A phenylalanine on a helix near the target's C-terminus lies among side chains from two loops of the nanobody examined here. The target is an AlpA family phage regulatory protein from Burkholderiaceae. All structures and binding effects described here are inferred by computation, and none has been measured.

Target sequence: MATKAATAQPAGGASLPTPEALPADGFTRWSGLKAFVPFSRETVRKRELEGRFPQRQHLGSERCAAWPNRELHKWFADPQNYRVEA

Starting nanobody: EVQLVESGGGLVQAGGSLRLFCAASGFTSGTLYSAWLRQAPGKRREWVALISRSGGLNYAKSVKDRFTISRDNAKNTVSLQMNSLKPEDTAIYFCAKLYEHRGELIPSWGQGTQVTVSS

Predicted complex (target, then binder):
């Protein structure tokens, strides 16, 4: 059973909320992913087209885009050398 | 647990410089990146600078060539050198890290340090 991450509440009130941990499996939508990356959504799309960022998938509809967590973990481990595998 | 404490903020005149420090405590060997973010009054959080484990750098356009992120792995510190400060740089600055623990990527940020740039 995964241990629920203990949330360290910021003492400064409502400044920055702590994002949820990124699991090893599953998918992350843009609303969650944007907290982890220094890119606009458009920059992410450009990097996907270049094969330098994990490919989003559409889960059930075109509006339900999400990125596979396993690929995100690989990207975060070595962003400058990440390549989409064939 | 990783805990982060920012320091070095303060009041500075436009055109001046400040250096922010971020001290990390706890287990940090799985750190994938360290970063600085900021939040100005009434605005959303924005990325300022990031340094990845492999040394890759990313800066927001508004701070590129004025701010420099660096790290000292031996001291578990990350710093942000801020030069040519402008009033629009006024914000609470947060240090952030992304680290791997038990197969999850866990974000952490500190309490923030206020930077105020007067005209």
């Amino acid at each position: 059973m995964a241990t629920k991450a203990a949330t360290a509440q910021p003492a400064g009130g409502a400044s920055l909320p702590t994002p949820e941990a990124l699991p090893a499996d599953g998918f992350t939508r843009w609303s969650g992913l944007k907290a982890f990356v220094p890119f606009s959504r458009e920059t992410v799309r450009k990097r996907e087209l270049e094969g330098r960022f994990p490919q989003r998938q559409h889960l059930g509809s075109e509006r339900c885009a999400a990125w596979p967590n396993r690929e995100l973990h690989k990207w975060f481990a070595d962003p400058q050398n990440y390549r989409v595998e064939a | 647990e990783v805990q982060l404490v920012e320091s070095g903020g303060g009041l500075v005149q436009a055109g001046g410089s400040l250096r922010l420090f971020c001290a990390a405590s706890g287990f940090t060997s799985g750190t994938l990146y360290s970063a600085w973010l900021r939040q100005a009054p009434g605005k959303r959080r924005e990325w300022v600078a990031l340094i990845s484990r492999s040394g890759g750098l990313n800066y927001a356009k508004s701070v590129k060539d004025r701010f420099t992120i660096s790290r000292d792995n031996a001291k578990n510190t990350v710093s942000l050198q801020m030069n040519s400060l402008k009033p629009e740089d006024t914000a609470i600055y947060f240090c952030a890290k992304l680290y791997e623990h038990r197969g999850e990527l866990i974000p952490s940020w500190g309490q923030g340090t206020q930077v105020t740039v007067s005209s």

Numbering runs sequentially along each chain, without an antibody scheme. That phenylalanine is the target's Phe76, and the site also includes Phe36, Pro38 and an extended stretch from Leu16 to Ala24. Each design alters the current lead, which at first is the starting nanobody.

What happens with Ser52Trp in the binder's CDR2?

Prediction: This design is far superior by the score and becomes the current lead. Serine has no steady contact, whereas tryptophan rests against the target's Pro38, Trp75, Phe76 and Pro79. Its broad ring probably covers a nonpolar patch that serine cannot reach.

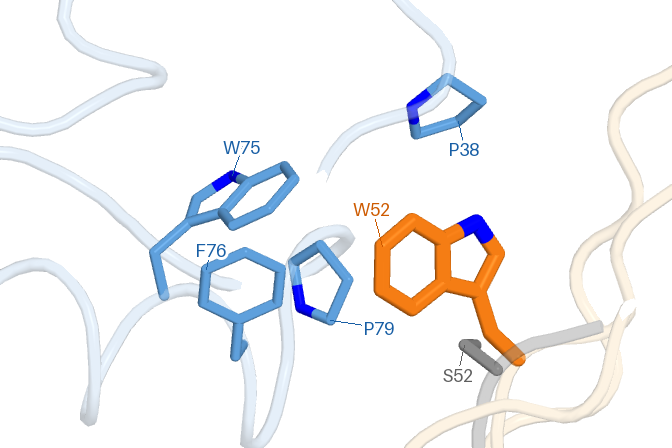
Ser52Trp, with the old side chain gray, the new one orange, and target residues Pro38, Trp75, Phe76 and Pro79 blue. Dashes in these pictures mark polar contacts in a single prediction; the description keeps to bonds found in a majority of the models.

How does Leu98Met in CDR3 fare?

Prediction: By the model, it is less likely to bind, so leucine stays. Both side chains meet the target's Phe36 and Phe76. The contacts do not explain the loss, though leucine's shape may fit these rings better.

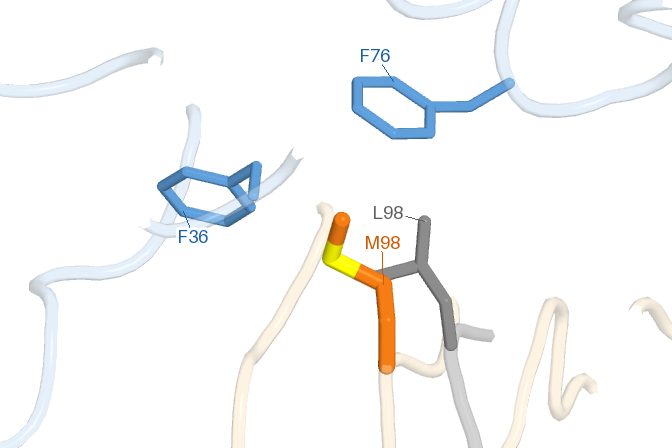
Leu98Met beside the target's Phe36 and Phe76.

What does Tyr33Phe do in CDR1?

Prediction: The design is inferior by the score and is set aside. Phenylalanine still lies against the target's Phe76, but it lacks the hydroxyl that hydrogen bonds to the backbone of Phe36. That polar link appears to matter.

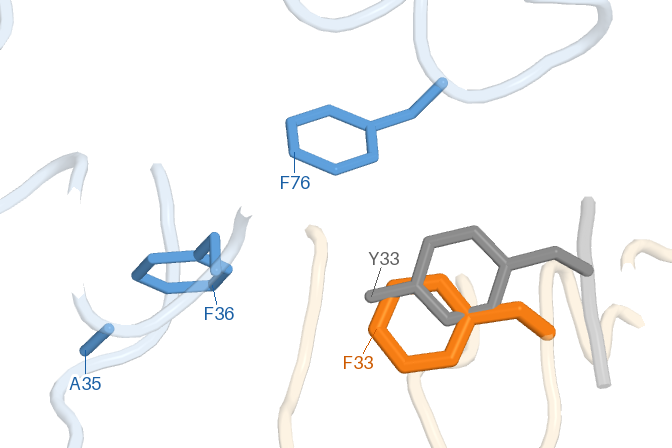
Tyr33Phe with target residues Ala35, Phe36 and Phe76.

What about Asn58Val in CDR2?

Prediction: It is about level with the current lead, which stays. Asparagine only grazes the target's Pro38 and Phe39. Valine settles against Pro38 while the binder's Trp52 loses touch with it, so the exchange may add little overall.

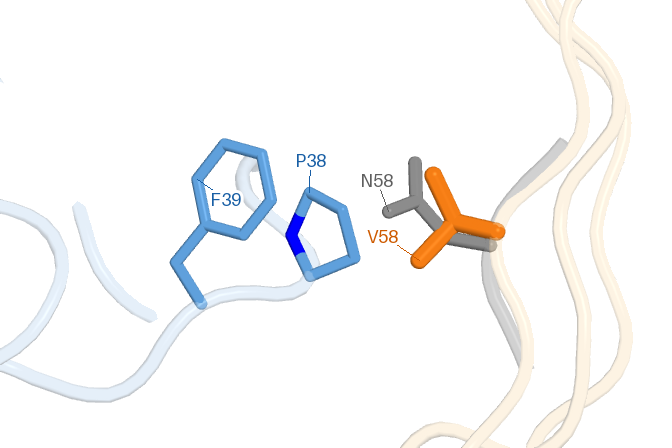
Asn58Val near the target's Pro38 and Phe39.

And Asn58Trp at the same position?

Prediction: The model makes this design more likely to bind, and Trp58 joins Trp52 in the current lead. Like valine, tryptophan takes over the contact with the target's Pro38 from Trp52. The contacts alone do not separate the two variants, but the larger ring plausibly buries more of this target loop.

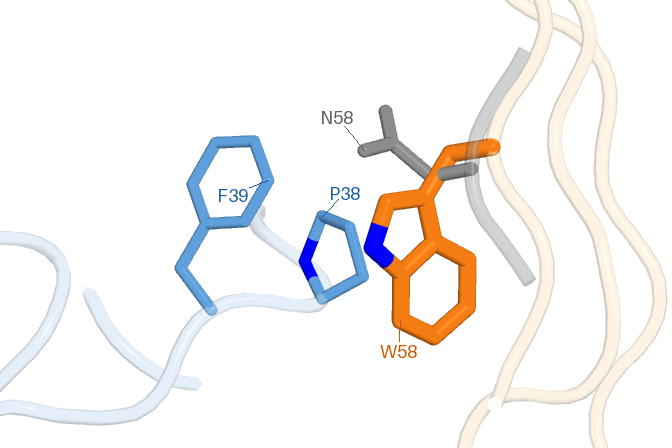
Asn58Trp near the target's Pro38 and Phe39.

How does Leu50Met in CDR2 compare?

Prediction: The score is essentially unchanged, and leucine is kept. Either residue lies against the target's Pro38, which suggests that both nonpolar shapes serve here.

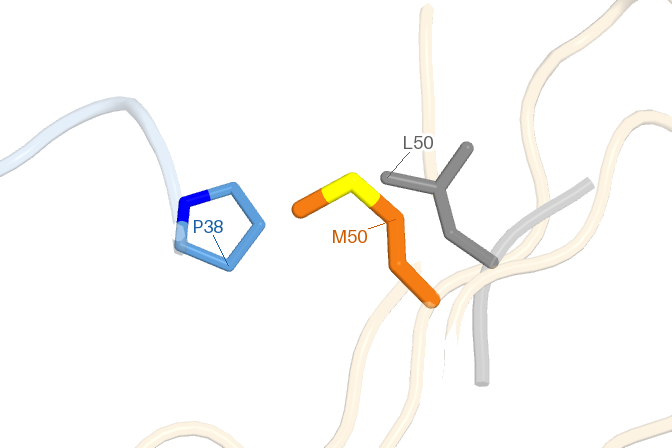
Leu50Met beside the target's Pro38.

What follows from Tyr33Lys in CDR1?

Prediction: Binding is less likely by the model, so tyrosine remains. Lysine keeps a hydrogen bond to the backbone of the target's Phe36 but gives up the contact with Phe76. Phenylalanine has the opposite shortcoming, so this position seems to need both the ring and the hydrogen bond donor.

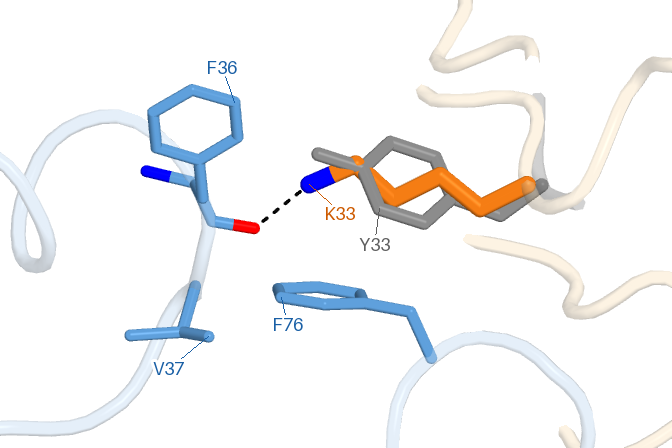
Tyr33Lys with target residues Phe36, Val37 and Phe76.

What is the effect of Leu105Pro in CDR3?

Prediction: By the score, this design is far inferior, and it is dropped. Proline preserves the backbone hydrogen bond with the target's Leu22 and still touches Leu22 and His73, but it no longer reaches Phe76. The binder's Tyr33 also trades its packing on Phe76 for Phe36.

Elsewhere, binder Gly103 switches its hydrogen bond from target Ala24 to His73, binder Glu104 meets His73, and binder Gln39 leaves target Leu16. Uncovering Phe76 and rearranging the loop's contacts may both contribute to the loss.

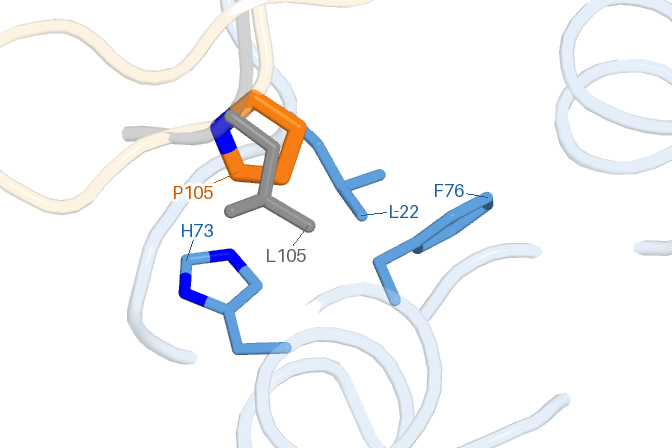
Leu105Pro with the target's Leu22, His73 and Phe76.

Where does Ser54Ala in CDR2 stand?

Prediction: It is about as likely to bind by the model, and the current lead holds. Serine only brushes the target's Gln80, and alanine has no steady partner, so the hydroxyl seems to contribute little.

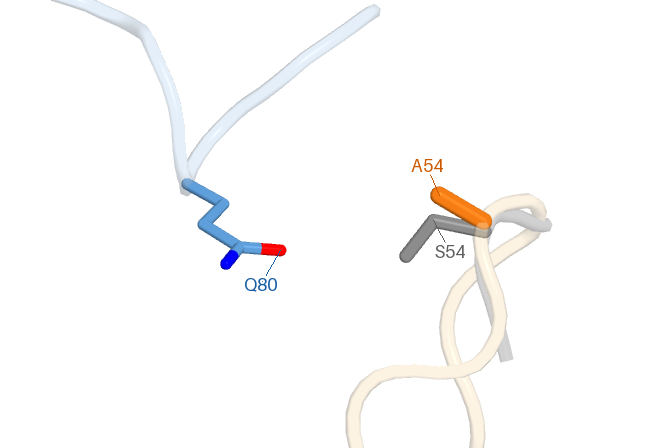
Ser54Ala near the target's Gln80.

What comes of Glu104Ser in CDR3?

Prediction: The two designs are comparable by the score, so glutamate stays. Its contact with the target's Ala21 gives way to faint touches from Ala21 to Ala24 and at His73. The negative charge appears dispensable.

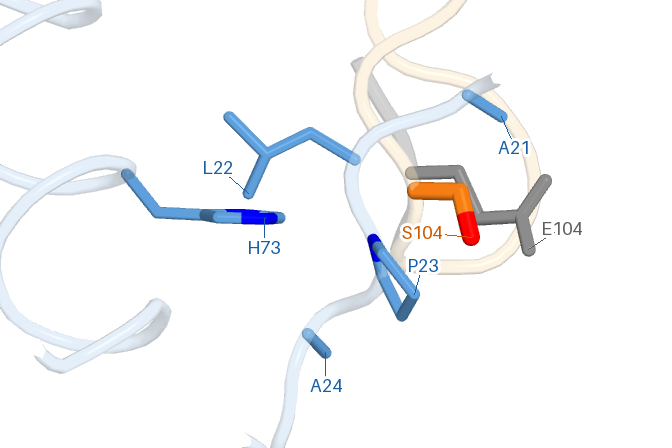
Glu104Ser with target residues Ala21 through Ala24 and His73.

And Glu104Met?

Prediction: The score shows no clear difference, and the change is not kept. Methionine holds on to the target's Ala21 and adds Pro23, while the binder's Leu105 stops packing against target Leu22. The gain and loss may cancel.

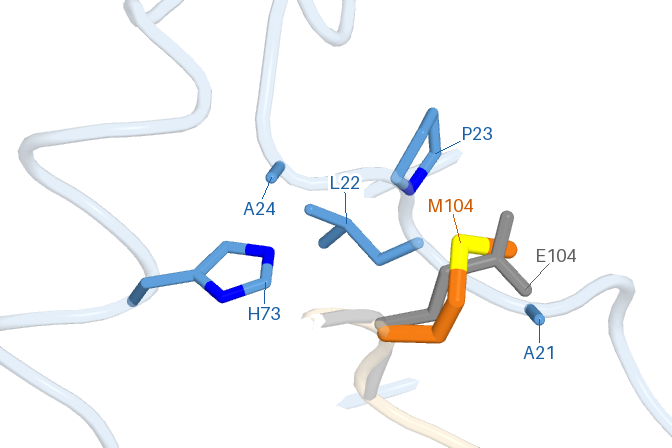
Glu104Met with target residues Ala21 through Ala24 and His73.

How does the design respond to Leu98Ile in CDR3?

Prediction: It is inferior to the current lead by the score, and leucine is retained. Isoleucine still meets the target's Phe36 and Phe76, although binder Gln39 loses target Leu16. Since methionine also falls short, the exact shape at position 98 probably matters beyond its nonpolar character.

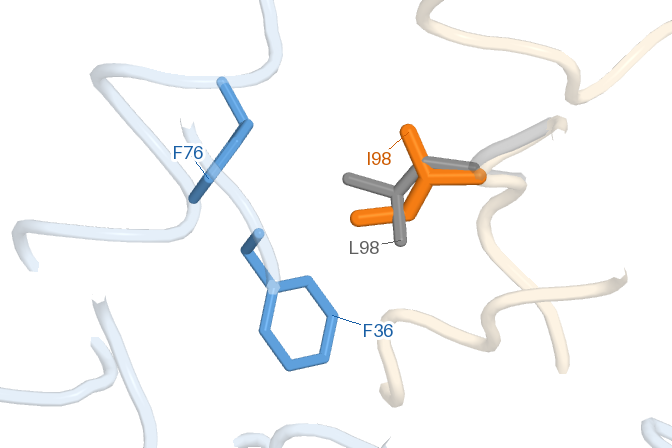
Leu98Ile by the target's Phe36 and Phe76, with the old binder laid onto the new pose.

What does Pro107Leu do in CDR3?

Prediction: This design is superior by the score and becomes the current lead, carrying both added tryptophans. Proline lies against the target's Thr18, Pro19, Glu20 and Phe36. Leucine keeps Phe36 and forms a backbone hydrogen bond with Glu20. Unlike proline, it has a backbone NH and more freedom to extend, which may help CDR3 pair with the target's strand.

The pose also shifts. Binder residues Glu104, Ile106 and Gln111 gain the target's Pro23, Ala21 and Leu16, respectively, while binder Gln39, Arg45 and Phe94 leave Leu16. The new bond may therefore be only part of the explanation.

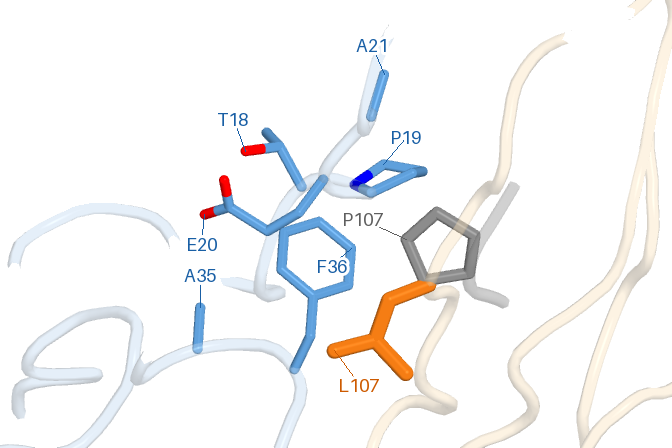
Pro107Leu with the target's Thr18 through Ala21, Ala35 and Phe36.

What about Ile106Met, next door in CDR3?

Prediction: By the model, binding is about equally likely, and isoleucine stays. Both residues rest on the target's Ala21. The pose moves and binder Gln111 loses target Leu16, with no evident net cost.

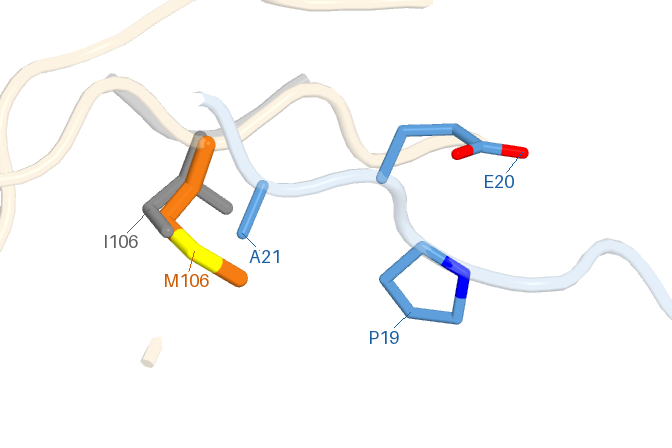
Ile106Met beside the target's Pro19, Glu20 and Ala21.

How does Ser34Thr in CDR1 fare?

Prediction: It roughly ties with the current lead and is not adopted. Neither residue has a steady contact with the target, so the extra methyl group probably adds nothing to the interface.

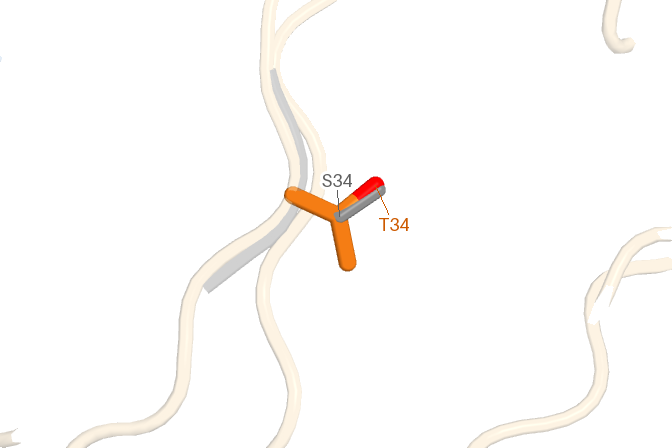
Ser34Thr, with no target residue close enough to be drawn.

What happens with Arg53Tyr in CDR2?

Prediction: The design is on a par by the score, and arginine is kept. The hydrogen bond to the backbone of the target's Ala77 disappears, the pose shifts, and tyrosine finds no steady partner. That bond appears not to be essential.

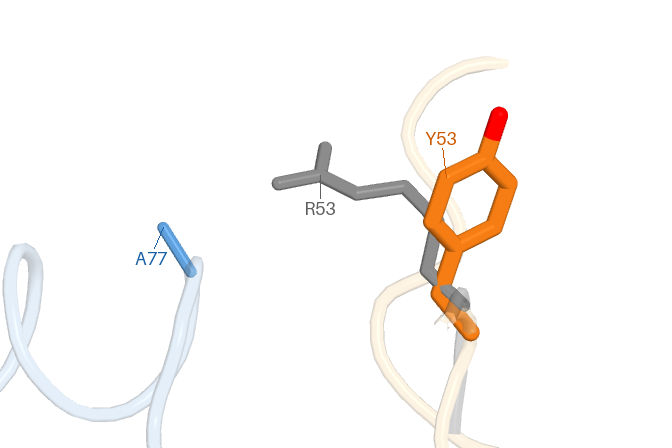
Arg53Tyr near the target's Ala77.

And Arg53Glu at that position?

Prediction: This design is far less likely to bind by the model, so the current lead stands. Again the bond to target Ala77 is lost, the pose shifts and no steady contact replaces it. Tyrosine does the same without penalty, so the contacts do not explain the drop. Negative charge may be unwelcome near the end of this target helix, where backbone carbonyls point outward.

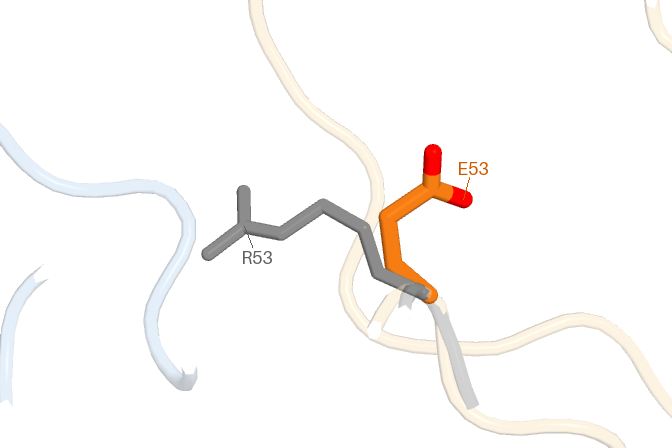
Arg53Glu, with the old binder laid onto the new pose and no target residue close enough to be drawn.

How does Ser108Phe in CDR3 compare?

Prediction: The score is much the same, and serine remains. Phenylalanine turns a glancing touch on the target's Pro19 into a fuller contact as the pose shifts, but the added packing brings no clear predicted benefit.

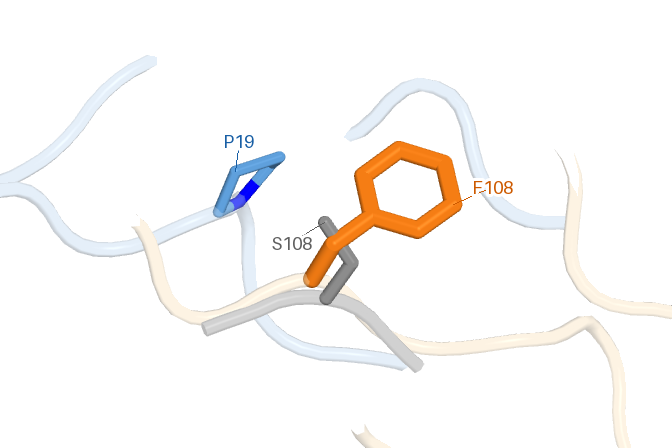
Ser108Phe beside the target's Pro19.

Which design comes out best overall?

The nanobody carrying Ser52Trp/Asn58Trp/Pro107Leu does. It is far superior to the start by the score, and its interface is predicted with confidence.

Final nanobody: EVQLVESGGGLVQAGGSLRLFCAASGFTSGTLYSAWLRQAPGKRREWVALIWRSGGLWYAKSVKDRFTISRDNAKNTVSLQMNSLKPEDTAIYFCAKLYEHRGELILSWGQGTQVTVSS

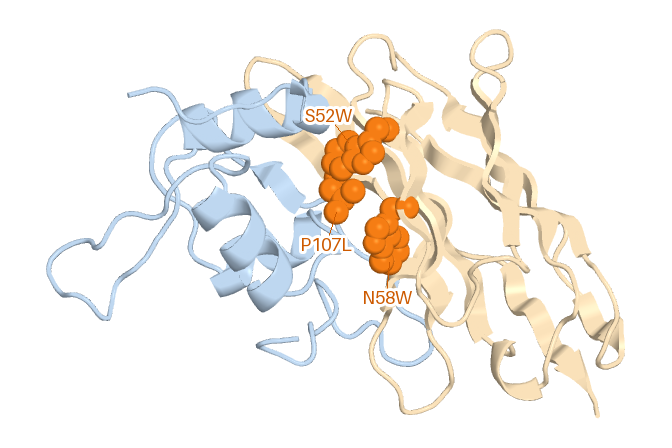
The whole final complex, with the target pale blue, the binder pale orange and the side chains that differ from the start as orange spheres.

What does this target want from a binder?

The predictions favor nonpolar cover over the target's Phe76, Phe36 and Pro38. In the binder's CDR2, that means large aromatic rings: Trp52 against target Trp75, Phe76 and Pro79, and Trp58 against target Pro38 and Phe39. Binder Leu32 and Trp47 also line this surface, though no design tests them. Binder position 33 does best with tyrosine, which offers both a ring and a hydrogen bond to the target's backbone.

In CDR3, the predictions favor leucine at 98, 105 and 107. These side chains meet the target's phenylalanines, while the backbones of 105 and 107 pair with target Leu22 and Glu20. Binder positions 34, 50, 54, 104, 106 and 108 tolerate the changes tried without clear gain.

By the model, a binder should avoid proline at 105 and glutamate at 53 above all. Proline at 107, methionine or isoleucine at 98, and phenylalanine or lysine at 33 are also disfavored.